User: The target is the small peptidoglycan-associated lipoprotein from Bacillaceae, possibly one domain of it: MKGLPLLFIASLLFITSSCNHVDSKKDLNIDQNIKQLIFFTDDQAYEQEVSYYDAIIELKKDFPIDIKNMKIITAKNARKYYDQFDIDRCPAILLVYNDQILVKVKGEATKEQIVAPINSALEKK

The starting nanobody, numbered sequentially along its chain, is: QLQLVESGGGLVQAGGSMRLSCAASRNIKDYIVGWHRQAPGKQRELVAKILGDLILYADSVKGRFTISRDNTKNTVYLQMNSLKVEDTAVYYCAAASEYTKKVYWGQGTQVTVSS

Model: Every structure here is predicted, and every verdict on binding is computed from those models rather than measured.

User: Binder Ala96, in CDR3, rests against target Tyr53. Does alanine 96 to valine make the binder stickier?

Model: No, it is predicted to be about equally sticky. The pose shifts and valine meets target Tyr46 and Val50, with other contacts gained and lost. These changes seem to cancel, so the starting sequence remains the working design.

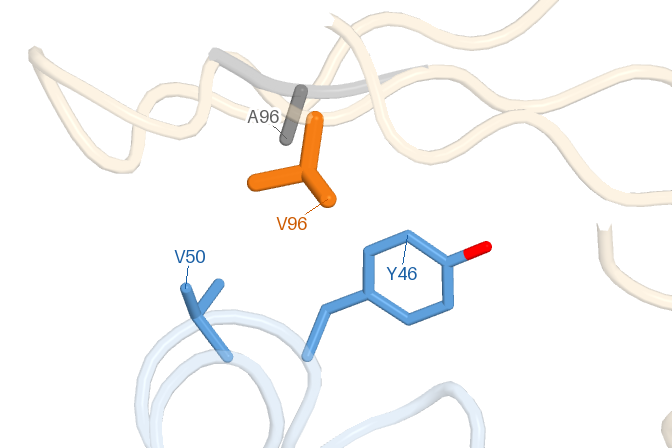
Alanine 96 to valine near target Tyr46 and Val50, with the old binder laid onto the new pose (old side chain gray, new orange, target residues blue). Each close-up shows one of several predicted models, with close polar atoms joined by dashes; the text goes by what most predictions agree on, which may be fewer bonds.

User: In CDR3, Lys102 grazes target Val50 and Val103 lies against target Tyr46. What do lysine 102 to glutamate and valine 103 to tryptophan together do to engagement?

Model: Weaker engagement is predicted, and the variant cannot be placed reliably. Charge reversal near an acidic surface or crowding by tryptophan could be responsible. Neither mutation is kept.

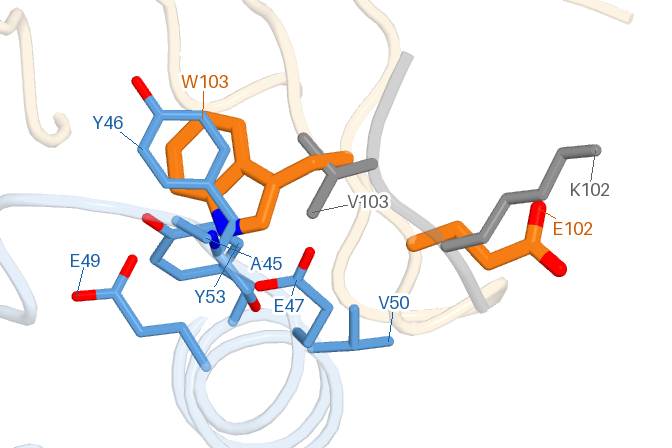
Lysine 102 to glutamate and valine 103 to tryptophan, laid onto the earlier pose near target Tyr46, Glu47 and Val50.

User: Binder Lys101, also in CDR3, just brushes target Val50. Is binding better or worse with lysine 101 to methionine?

Model: Worse, the prediction says, so lysine stays. No dependable pose emerges, but the target's nearby acidic residues may prefer a charged or hydrogen-bonding neighbor.

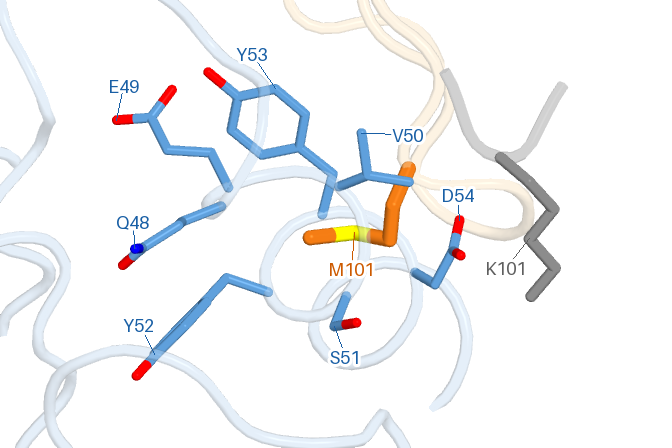
Lysine 101 to methionine, laid onto the earlier pose near target Val50, Ser51 and Asp54.

User: Asp53 in CDR2 forms a salt bridge with target Lys68, and Glu98 in CDR3 touches target Ile57. Do aspartate 53 to tyrosine and glutamate 98 to isoleucine make the binder stickier?

Model: Yes, stickier in the model, and both enter the working design. In a shifted pose, the tyrosine lies against target Lys60 and Ile67, the isoleucine skims target Val50 and Asp54, and binder Lys101 settles onto Val50. Shedding two charges beside a partly hydrophobic helix may help, though neither mutation can be credited alone.

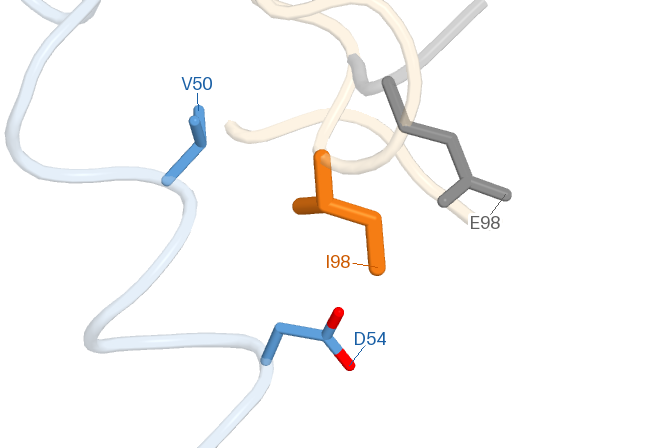
Glutamate 98 to isoleucine near target Val50 and Asp54, with the old binder laid onto the new pose.

User: With binder Lys101 now against target Val50, how does lysine 101 to asparagine affect engagement?

Model: Engagement is expected to weaken, so lysine is retained. Asparagine still touches Val50, leaving the drop unexplained by contacts. Lost reach or charge is a possibility.

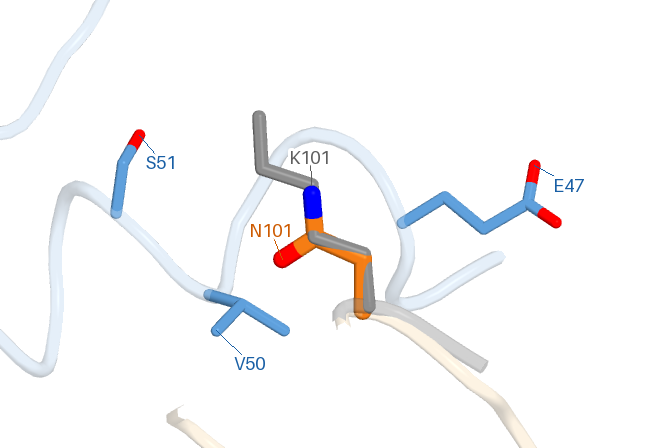
Lysine 101 to asparagine beside target Glu47, Val50 and Ser51.

User: Leu56 in CDR2 sits against target Thr41 and Thr74. Is binding better or worse with leucine 56 to phenylalanine?

Model: Worse, according to the model, and the mutation is dropped. The ring reaches Ile72 on a target strand but gives up both loop threonines, suggesting that it is too bulky to fit among them.

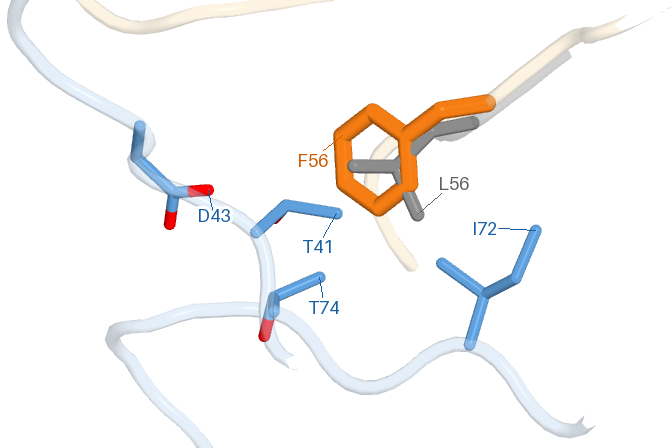
Leucine 56 to phenylalanine among target Thr41, Ile72 and Thr74.

User: Binder Ile98 skims target Val50 and Asp54, while binder Lys101 leans on Val50. Do isoleucine 98 to valine and lysine 101 to histidine add stickiness?

Model: No, predicted stickiness is about equal, so the working design stands. Valine meets target Ile57, while histidine touches target Val50 and Ser51 and hydrogen-bonds to Asp54. Framework contacts form with target Lys76 and Tyr46, but binder Leu51 loses Ile57. Histidine's hydrogen bond may stand in for lysine's charge, though the pairing obscures their separate effects.

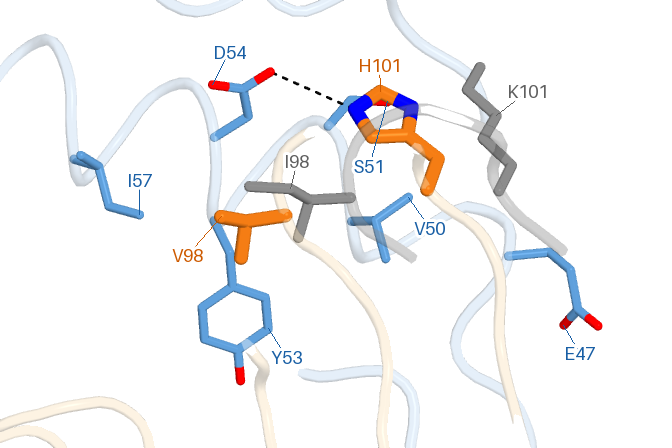
Isoleucine 98 to valine and lysine 101 to histidine along target Val50, Ser51, Asp54 and Ile57.

User: The binder's own Tyr53 contacts target Lys60 and Ile67. Predict the consequence of tyrosine 53 to proline for engagement.

Model: Probably no change in modelled engagement, so tyrosine stays. Proline touches target Ile56 and Lys60, and binder Arg44 gains a backbone hydrogen bond to target Gln44. An aromatic ring appears unnecessary here.

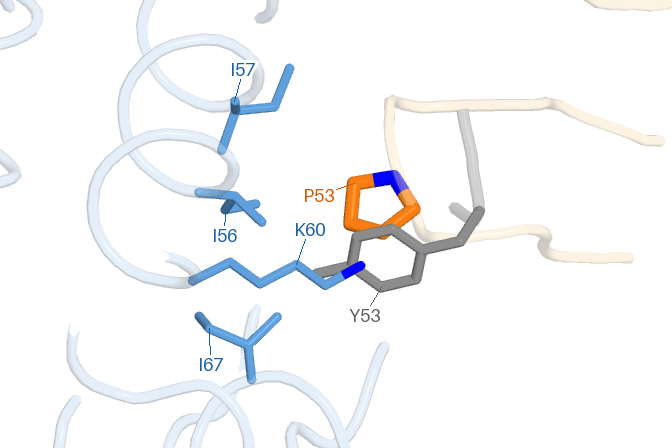
Tyrosine 53 to proline near target Ile56, Lys60 and Ile67.

User: Ser97 in CDR3 hardly reaches target Val50. Does binding get better or worse with serine 97 to tryptophan?

Model: Predicted binding gets worse, and serine remains. Tryptophan makes the same marginal contact, so the interface offers no explanation. Its bulk might disturb the loop.

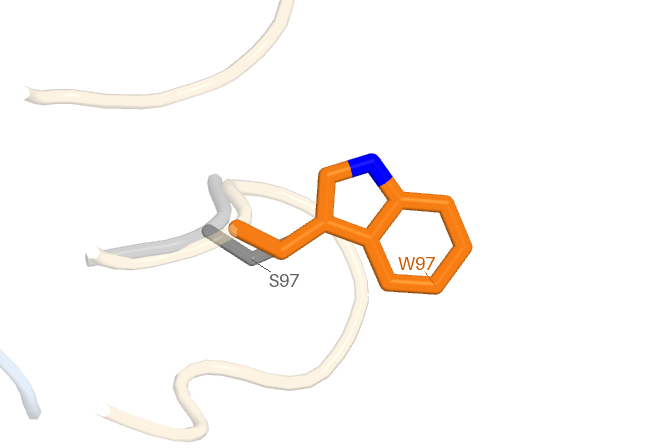
Serine 97 to tryptophan, with no target residue close enough to be drawn.

User: Ile32 in CDR1 nestles against target Tyr46, Val50 and Tyr53. Does isoleucine 32 to tryptophan make the binder stickier?

Model: No, it is predicted to be far less sticky, with no trustworthy pose, and isoleucine stays. Those three target residues line one helical face, and a large indole plausibly keeps the binder from seating against it.

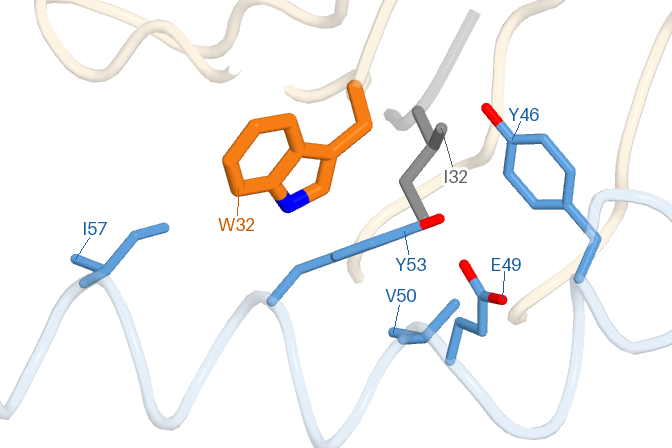
Isoleucine 32 to tryptophan with target Tyr46, Val50 and Tyr53.

User: Binder Ile98 only lightly touches target Val50 and Asp54. What does isoleucine 98 to leucine mean for engagement?

Model: Essentially no change is predicted, so this round leaves the working design alone. Leucine sits more firmly on Val50, but this position seems fairly indifferent to the shape of its aliphatic side chain.

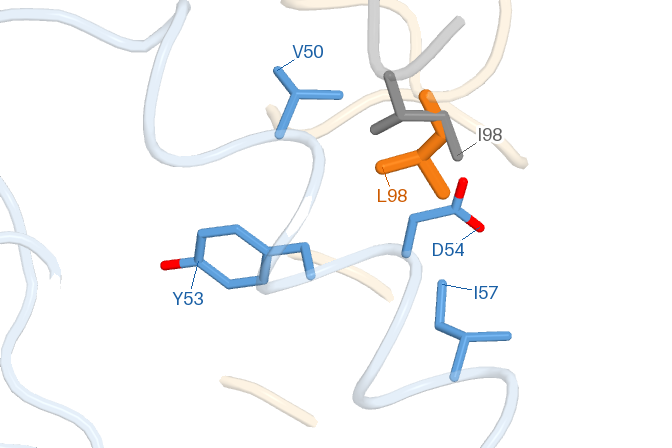
Isoleucine 98 to leucine near target Val50, Asp54 and Ile57.

User: Back at binder Ile32, against target Tyr46, Val50 and Tyr53, is binding better or worse with isoleucine 32 to phenylalanine?

Model: Worse in the prediction, so it is not adopted. The pose shifts, and the ring leaves target Tyr46 to contact Val50, Tyr53, Asp54 and Ile57. Binder His36 trades its hydrogen bond to target Tyr46 for one to Asp43, and binder Lys49 loses its bond to the backbone of target Asp42. The ring apparently finds room by displacing its neighbors.

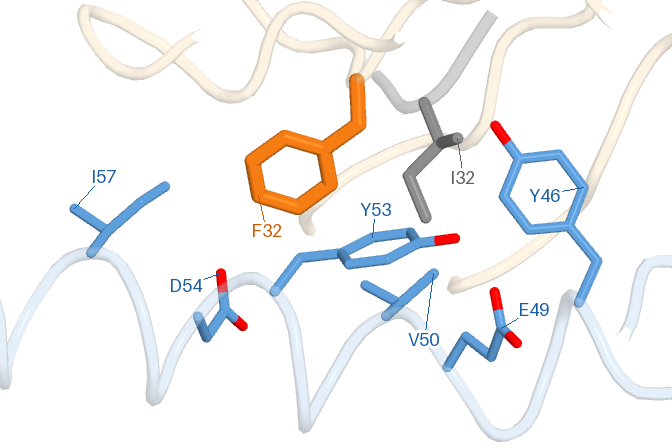
Isoleucine 32 to phenylalanine with target Tyr46, Val50, Tyr53, Asp54 and Ile57.

User: Lys49 in CDR2 hydrogen-bonds to the target's Asp42 backbone, touches its Tyr46 and forms a salt bridge with its Glu49. Binder Ala96 also touches Tyr46. How do lysine 49 to arginine and alanine 96 to tyrosine affect engagement?

Model: Far weaker engagement is predicted, without a reliable pose, and both are discarded. Each enlarges a side chain beside target Tyr46, so crowding is plausible, but the round cannot assign blame.

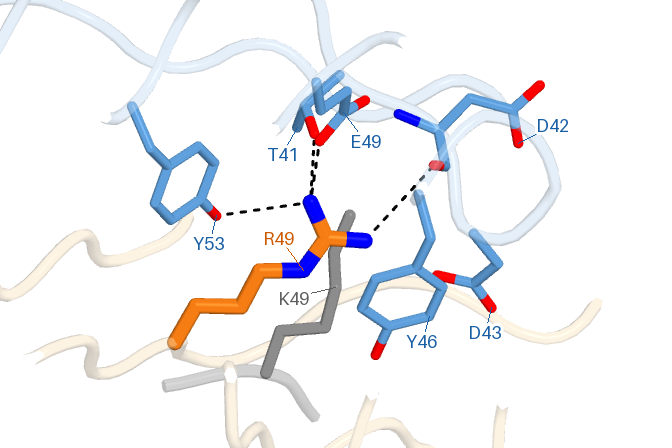
Lysine 49 to arginine near target Asp42, Tyr46 and Glu49.

User: Binder Ala96 and Val103 both lie against target Tyr46. Is binding better or worse with alanine 96 to isoleucine plus valine 103 to methionine?

Model: It is expected to be worse, so neither carries forward. Methionine keeps Tyr46, but isoleucine moves to target Val50. Binder Ile32 and Ala94 lose Tyr46, and binder Lys49 loses its hydrogen bond to target Asp42. The combined bulk may pry open the cluster around that tyrosine.

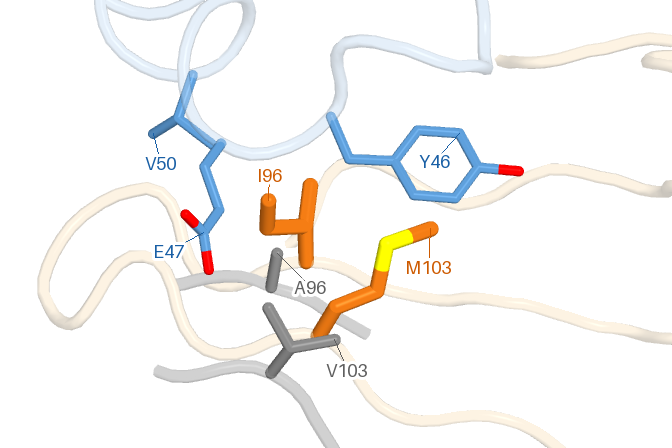
Alanine 96 to isoleucine and valine 103 to methionine beside target Tyr46, Glu47 and Val50.

User: Binder Leu56 contacts target Thr41 and Thr74. Does leucine 56 to valine make the binder stickier?

Model: Yes, it is predicted to be stickier, and valine joins the working design. It keeps target Thr41 and exchanges Thr74 for Ile72, while target Ile57 now meets binder Tyr53 instead of binder Leu51. Given the phenylalanine result, a compact hydrophobic side chain seems to fit this spot best.

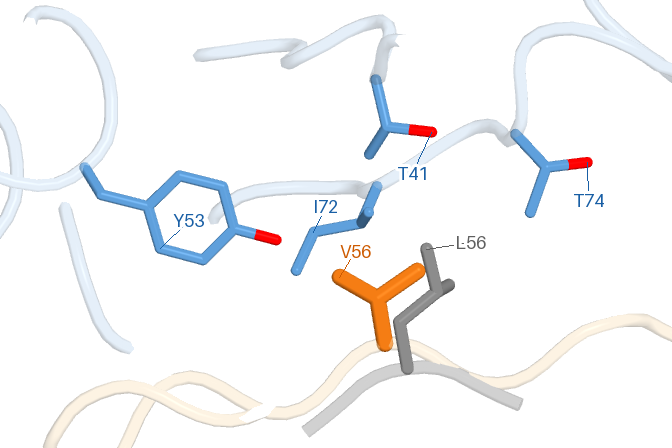
Leucine 56 to valine among target Thr41, Tyr53, Ile72 and Thr74.

User: Binder Ile32 still rests on target Tyr46, Val50 and Tyr53. Predict the consequence of isoleucine 32 to leucine for engagement.

Model: Much stronger engagement is predicted, and the working design takes it up. Leucine touches the same three residues, but elsewhere binder Gly34 gains a backbone hydrogen bond to target Tyr46, binder Lys49 meets target Tyr53, and binder Leu51 regains target Ile57. Moving the branch one carbon outward may let the surfaces settle together without the bulk of an aromatic ring.

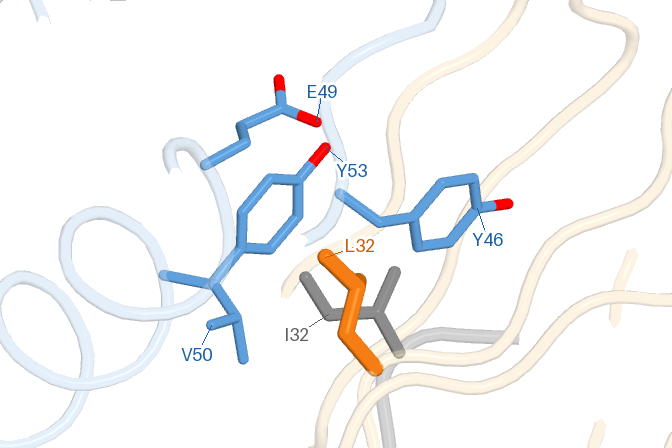
Isoleucine 32 to leucine with target Tyr46, Val50 and Tyr53.

User: Leu51 in CDR2 spans target Tyr53 and Ile57. Is binding better or worse with leucine 51 to threonine?

Model: Far worse, by the prediction, so leucine stays. Threonine reaches only target Tyr53, which binder Lys49 no longer touches. Target Tyr46 also loses its hydrogen bond with binder Gly34 and its contact with binder Trp105. A short polar side chain probably cannot brace this hydrophobic stretch of helix.

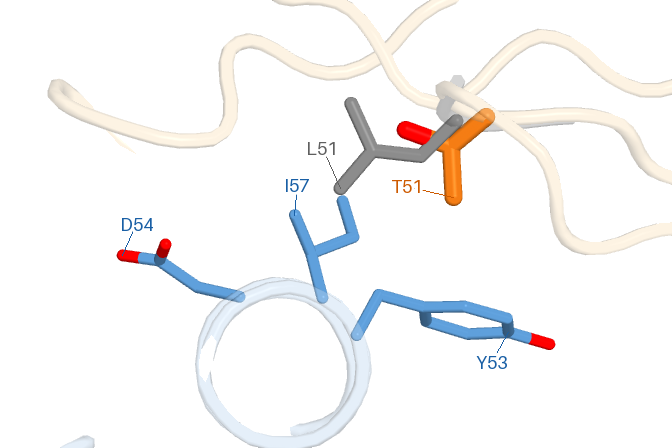
Leucine 51 to threonine near target Tyr53, Asp54 and Ile57.

User: Which design ranks best overall?

Model: The one combining aspartate 53 to tyrosine, glutamate 98 to isoleucine, leucine 56 to valine and isoleucine 32 to leucine. Its interface is modelled with confidence, and its predicted binding is far better than the start's. Its sequence is: QLQLVESGGGLVQAGGSMRLSCAASRNIKDYLVGWHRQAPGKQRELVAKILGYLIVYADSVKGRFTISRDNTKNTVYLQMNSLKVEDTAVYYCAAASIYTKKVYWGQGTQVTVSS

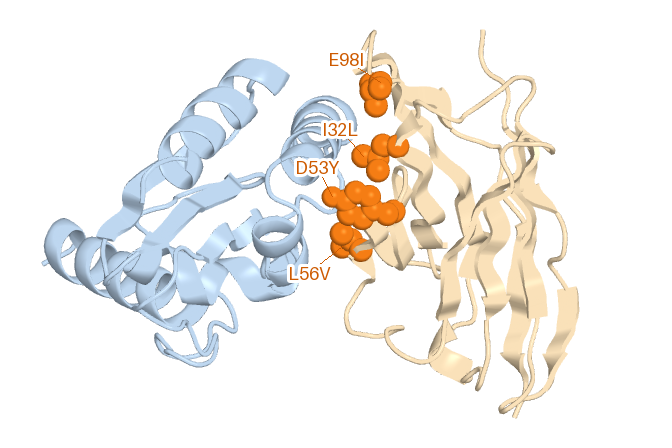
The whole final complex, with the target pale blue, the binder pale orange and side chains that differ from the start as orange spheres.

User: What does this target want from a binder?

Model: The predictions favor a close, largely hydrophobic fit along the target's helical face of Tyr46, Val50, Tyr53 and Ile57. On the binder, that means leucine at 32 and 51, compact valine at 56, and Gly34, His36, Ala94, Ala96, Val103 and Trp105 gathered around target Tyr46.

They also favor keeping binder Lys49, which pairs with target Glu49, and lysine at 101, where histidine may be tolerated. Binder positions 53 and 98 do better as an uncharged pair than as two acids, and are permissive about shape: tyrosine or proline serves at 53, isoleucine or leucine at 98.

The models disfavor aromatic rings at binder positions 32, 56 and 97, threonine at 51, and methionine or asparagine at 101. Added bulk around target Tyr46 from binder positions 49, 96 and 103 also looks risky, although that evidence comes from paired mutations and valine alone is tolerated at 96.